Binding a mixed protein surface means meeting several chemical demands at once. On this target, a NIL domain-containing protein from Lactobacillales, the site combines helical faces with nearby loops and places acidic and basic side chains beside small and aromatic ones. An antibody must cover the nonpolar surface without leaving charged or polar groups buried and unpaired.

The target sequence, possibly a single domain of the protein, was: ALVHNLKDNEVFARLSYVGYTTDEPLIAGLFRDFNVTANILYGNIEILQETPVGSLLVILSGESAQLKAALGTLRDHHVTVELIKGGQSL

The starting antibody Fv had these heavy-chain and light-chain variable domains: VH: EVQLQQSGAELVKPGASVKLSCTASGFKIKSNAIHWVKQRPEQGLEWIGRIDPRNGKIKYDPKFQGKATITADTSSNSAYLQLSSLTSEDTAVYYCSRELGRNFLDYWGQGTLVTVSA VL: DIQMTQSPSSLSASLGGKVTITCKASQDVDVRVAWYQHKPGKGPRLLIHYALSLRPGIPSRFSGSGSGRDYSFSISNLEPEDIATYYCLQAYSPPTFGGGTKLEIK

Residues are numbered sequentially along each chain, not by an antibody numbering scheme. All structures and binding outcomes here were computed, and none was measured. Each variant was compared with the parent sequence, meaning the best design up to that point.

## Light-chain Y50→W

Light-chain Y50, in CDR-L2, lay against target A69, G72 and T73, and hydrogen-bonded to the backbone of G72 and T73 and to D76. Its replacement with tryptophan was predicted to destabilize the complex.

The variant could not be placed reliably on the target, so its contacts are unknown. Tryptophan is larger than tyrosine and lacks the hydroxyl, and either difference may have spoiled the fit against the helix. Y50 was kept.

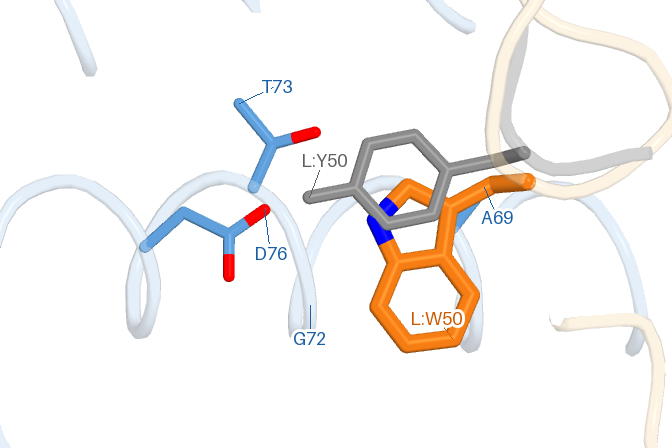
Light-chain Y50→W near target A69, G72, T73 and D76, with the old side chain gray, the new one orange and target residues blue. Throughout, dashed lines are the polar contacts of just the one model drawn; the text counts only contacts that most of the models share.

## Light-chain P56→T

Also in CDR-L2, light-chain P56 only grazed target R32 and D33. With threonine in its place, the variant ranked worse.

Again no trustworthy bound structure emerged, and such light contact does not explain the loss. Proline restricts the backbone, so it may have helped position neighboring light-chain R55, which formed a salt bridge with target D33. The proline stayed.

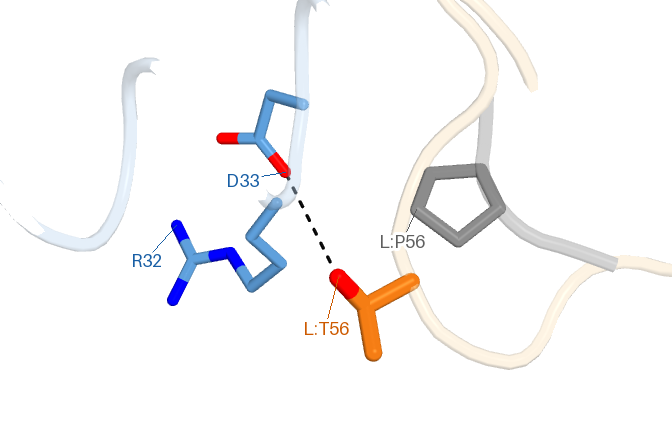
Light-chain P56→T beside target R32 and D33.

## Heavy-chain N32→R

Heavy-chain N32, in CDR-H1, had no consistent contact with the target. When it was mutated to arginine, predicted affinity increased.

The arginine formed salt bridges with D23 and E24 in a target loop. Its length and positive charge probably let it engage an acidic patch that the short, neutral asparagine had left unused. Heavy-chain R102 lost a backbone hydrogen bond to target D76, but the balance was favorable, and this variant became the parent sequence.

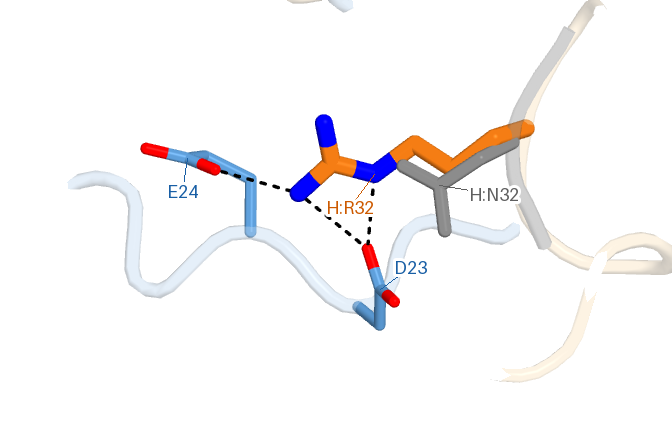
Heavy-chain N32→R with target D23 and E24.

## Light-chain V31→I

In CDR-L1, light-chain V31 rested against target K68. Lengthening it to isoleucine was predicted to stabilize the complex.

I31 kept the contact with K68 and also reached A69. Isoleucine retains the branching of valine and adds one carbon, which plausibly filled a small gap beside the alanine and the hydrocarbon stem of the lysine. The mutation joined heavy-chain R32 in the parent sequence.

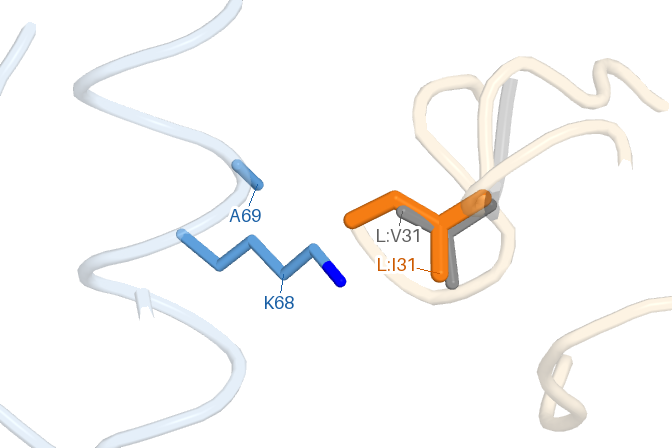
Light-chain V31→I with target K68 and A69.

## Light-chain S53→A

Light-chain S53, in CDR-L2, touched target F34 and hydrogen-bonded to Q66. Removing its hydroxyl by mutation to alanine left predicted affinity essentially unchanged.

Alanine still touched F34 but lost the hydrogen bond, while light-chain L52 gained contact with target A65. The bond may have been worth little, as is common where water can substitute, or the new packing may have offset its loss. The parent sequence retained serine.

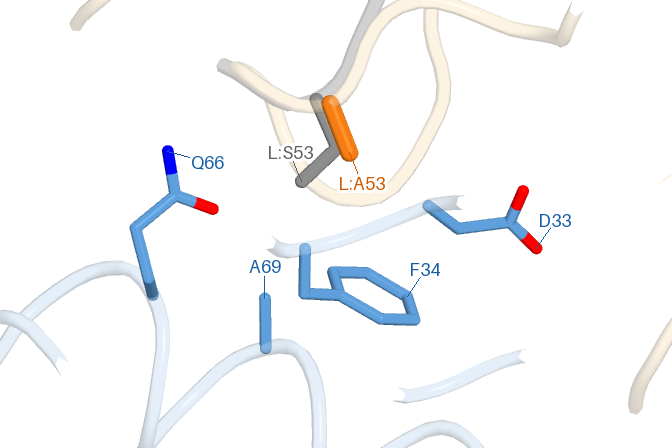
Light-chain S53→A among target D33, F34, Q66 and A69.

## Heavy-chain L100→Y

Heavy-chain L100, in CDR-H3, engaged the target through a backbone hydrogen bond to H77. The variant carrying tyrosine here ranked better.

Y100 lay against target E24 and H77 and hydrogen-bonded to T73, while heavy-chain G101 took over the backbone bond to H77. Light-chain Y50 gained contact with target F34 as light-chain H49 lost it, and exchanged its bond to the G72 backbone for a further one to T73. A broad ring with a polar tip probably suited this junction of loop and helix, although the surrounding adjustments may also have contributed. Y100 was carried forward.

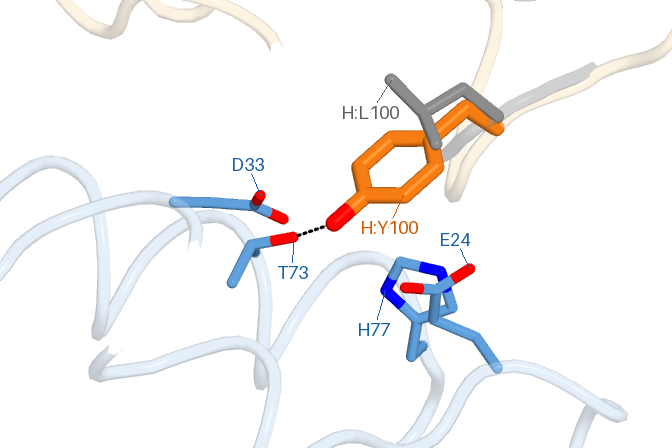
Heavy-chain L100→Y among target E24, D33, T73 and H77.

## Light-chain S53→Y

Light-chain S53, still touching target F34 and bonded to Q66, was next replaced with tyrosine. Predicted affinity decreased.

The ring contacted F34, Q66 and A69, and the residue hydrogen-bonded to the backbone of A65. However, light-chain I31 lost contact with target K68, and light-chain Y50 with A69 and G72. Since alanine had been tolerated, the likely problem was bulk: a large side chain can gain contacts of its own while displacing its neighbors. Serine remained.

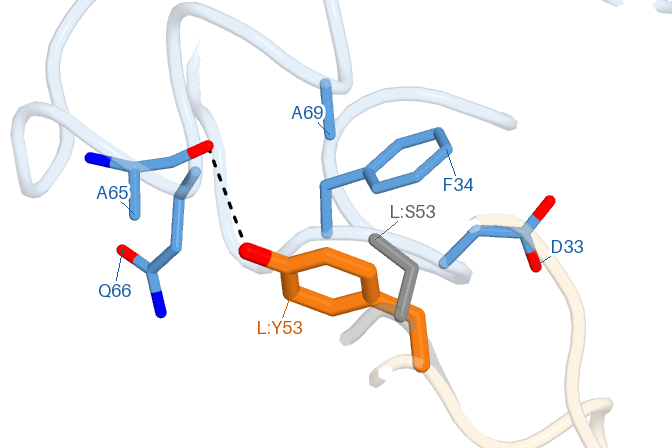
Light-chain S53→Y among target D33, F34, A65, Q66 and A69.

## Light-chain I31→V

Light-chain I31, which lay against target K68 and A69, was returned to valine with heavy-chain Y100 now present. The reversion was predicted to destabilize the complex.

Valine merely brushed K68. Light-chain Y50 also lost a hydrogen bond to target T73, and light-chain P56 lost contact with D33. Isoleucine had thus been favored in both backgrounds, supporting the idea that its extra carbon improved the fit, and it was retained.

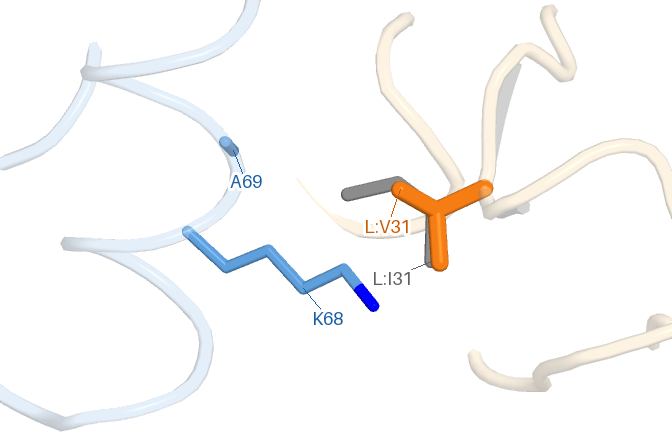
Light-chain I31→V with target K68 and A69.

## Light-chain Y50→L

By this point, light-chain Y50 contacted target F34, A69, G72, T73 and D76 and hydrogen-bonded to T73 and D76. With leucine there, the variant ranked far worse.

No dependable binding arrangement was obtained. Leucine offers neither a flat ring nor a hydroxyl. Together with the tryptophan result, this suggested that the site needed tyrosine's particular combination of shape and hydrogen bonding, so Y50 stayed.

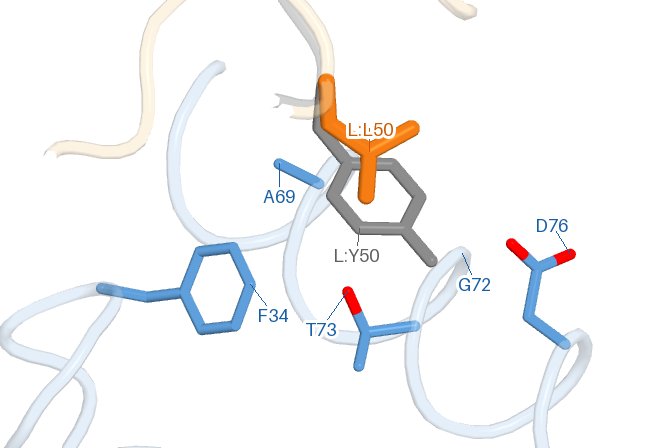
Light-chain Y50→L near target F34, A69, G72, T73 and D76.

## Light-chain D30→Y

Light-chain D30, in CDR-L1, formed a salt bridge with target K68. On mutation to tyrosine, predicted affinity decreased sharply.

The tyrosine found no lasting contact with the target, and light-chain Y50 lost a hydrogen bond to T73. Removing the negative charge probably deprived K68 of its partner while supplying no packing in return. The aspartate was kept.

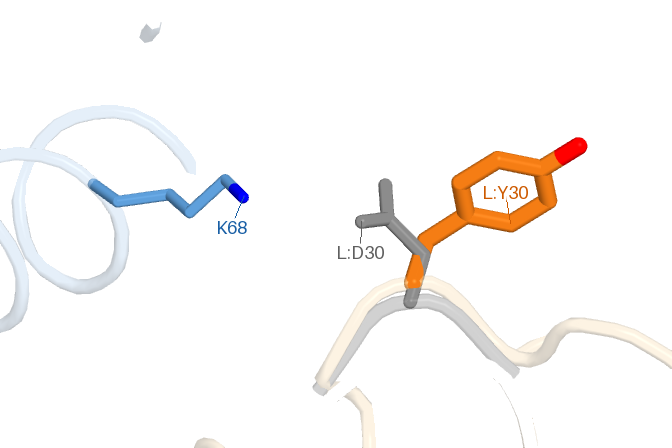
Light-chain D30→Y with target K68.

## Heavy-chain Y100→I

Heavy-chain Y100 lay against target E24 and H77 and hydrogen-bonded to T73. Exchanging it for isoleucine was predicted to destabilize the complex.

Like the original leucine, I100 made only a backbone hydrogen bond to H77. Heavy-chain R102 regained its backbone bond to target D76, but heavy-chain G101 lost its bond to H77 and light-chain Y50 lost one to T73. Both aliphatic residues apparently lacked the reach and polar tip needed here, and the parent sequence kept tyrosine.

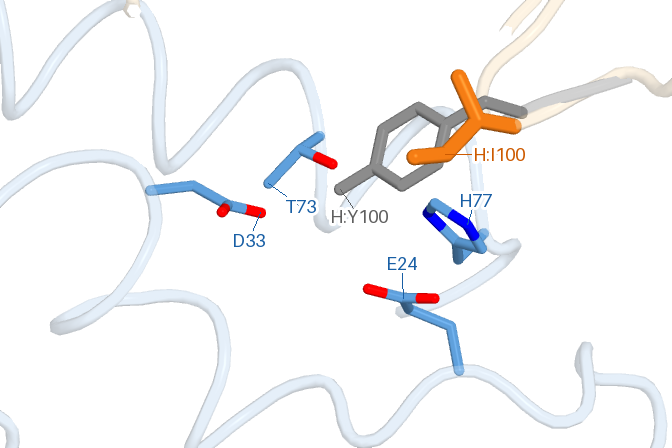
Heavy-chain Y100→I among target E24, D33, T73 and H77.

## Heavy-chain S31→R

Heavy-chain S31, in CDR-H1, touched target D23. An arginine at this position ranked about level with the parent sequence.

It contacted T21 and D23 and formed a salt bridge with target E50. The cost of immobilizing a flexible side chain and stripping water from the charges may have cancelled the benefit. A new salt bridge was not enough by itself, and the mutation was not adopted.

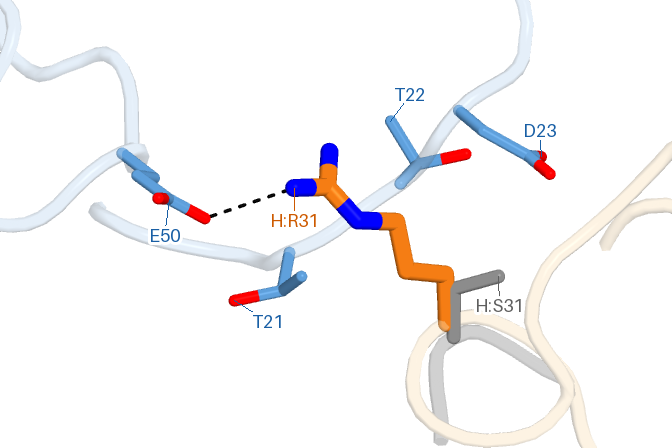
Heavy-chain S31→R near target T21, T22, D23 and E50.

## Heavy-chain D52→N

Heavy-chain D52, in CDR-H2, had hydrogen-bonded to target Y20 in the starting design but no longer made a consistent contact. Neutralizing it to asparagine had no appreciable effect on predicted affinity.

Asparagine did not engage the target either, suggesting that the charge here mattered little in this parent sequence. D52 was left in place.

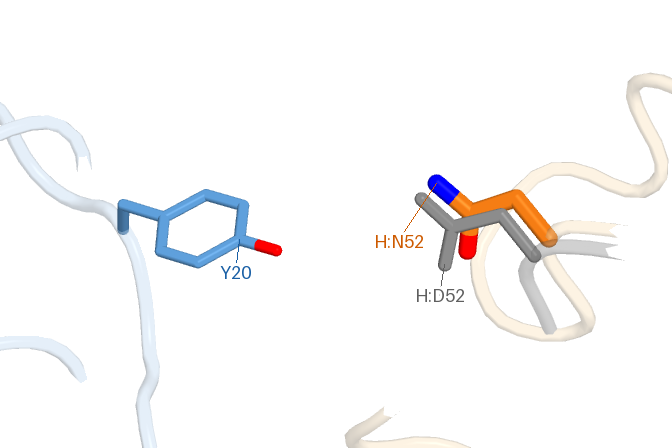
Heavy-chain D52→N near target Y20.

## Heavy-chain N55→M

Nearby in CDR-H2, heavy-chain N55 also lacked a persistent target contact. Methionine was predicted neither to stabilize nor to destabilize the complex appreciably.

The longer, nonpolar side chain found no regular partner, so it presumably buried little additional surface. Asparagine was retained.

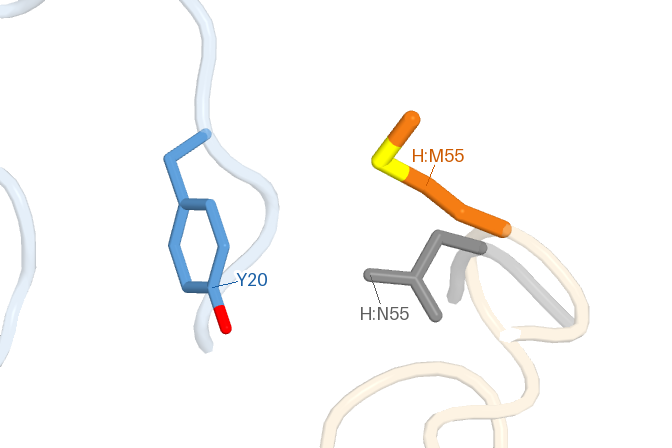
Heavy-chain N55→M near target Y20.

## Heavy-chain F104→R

Heavy-chain F104, in CDR-H3, made only glancing contact with target D76. Its mutation to arginine was predicted to destabilize the complex severely.

R104 lay against D76 and formed a salt bridge with it, and light-chain H49 gained contact with target D33 and F34. Yet heavy-chain Y100 lost its packing against E24 and H77 and its bond to T73, gaining only a backbone bond to H77. The phenylalanine may have supported the loop conformation that positioned Y100. D76 also already had a charged partner in light-chain R32, which may have limited the value of another. F104 stayed.

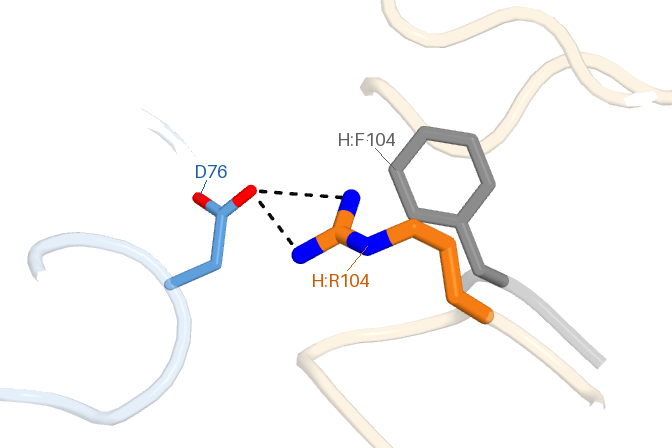
Heavy-chain F104→R with target D76.

## Heavy-chain R102→K

Heavy-chain R102, also in CDR-H3, rested against target D76. The lysine variant ranked much the same as the parent sequence.

Lysine preserved that contact, suggesting that either long, basic side chain could serve. Arginine was kept.

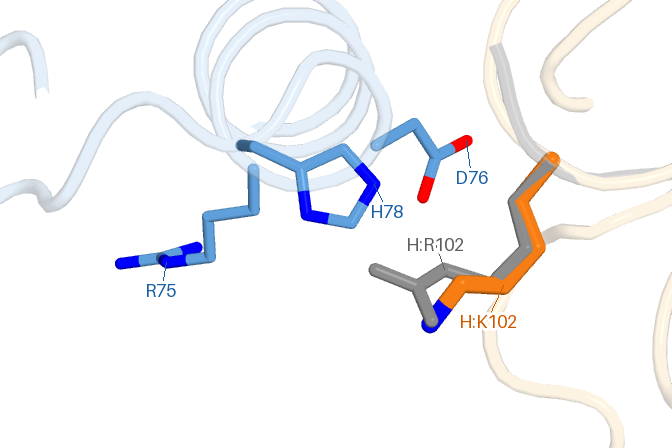
Heavy-chain R102→K near target R75, D76 and H78.

## What the predictions favor

The best design combined heavy-chain N32→R and L100→Y with light-chain V31→I. It ranked far better than the starting antibody, although its modelled interface was only moderately confident.

Its sequences were: VH: EVQLQQSGAELVKPGASVKLSCTASGFKIKSRAIHWVKQRPEQGLEWIGRIDPRNGKIKYDPKFQGKATITADTSSNSAYLQLSSLTSEDTAVYYCSREYGRNFLDYWGQGTLVTVSA VL: DIQMTQSPSSLSASLGGKVTITCKASQDVDIRVAWYQHKPGKGPRLLIHYALSLRPGIPSRFSGSGSGRDYSFSISNLEPEDIATYYCLQAYSPPTFGGGTKLEIK

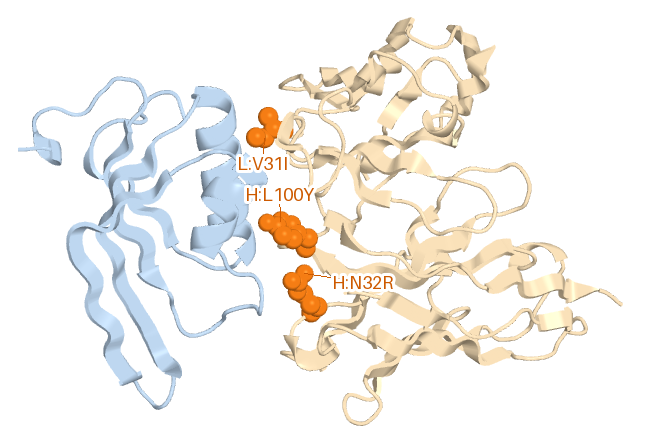
The whole final complex, with the target pale blue, the antibody pale orange and side chains that differ from the start shown as orange spheres.

The predictions favor an interface built around tyrosines, whose rings supply packing and whose hydroxyls can form hydrogen bonds. Light-chain Y50 covered the target helix from A69 to D76, and heavy-chain Y100 spanned E24, T73 and H77. Beside them, light-chain position 31 was better filled by isoleucine than valine, and light-chain position 53 suited a small residue.

Around this core, the predictions favor complementary charges at specific places: heavy-chain R32 facing target D23 and E24, and light-chain D30 facing K68. Light-chain R32 and R55 also paired with target D76 and D33, and heavy-chain R54 engaged Y20, but their importance was not tested. The substitutions tried at heavy-chain positions 31, 52, 55 and 102 made little difference.

The changes to avoid, by these predictions, are tryptophan or leucine in place of light-chain Y50, aliphatic residues at heavy-chain position 100, bulk at light-chain position 53 and loss of the partner for target K68. Light-chain P56 and heavy-chain F104 are also worth preserving despite their modest contacts, possibly because they hold the binding loops in shape.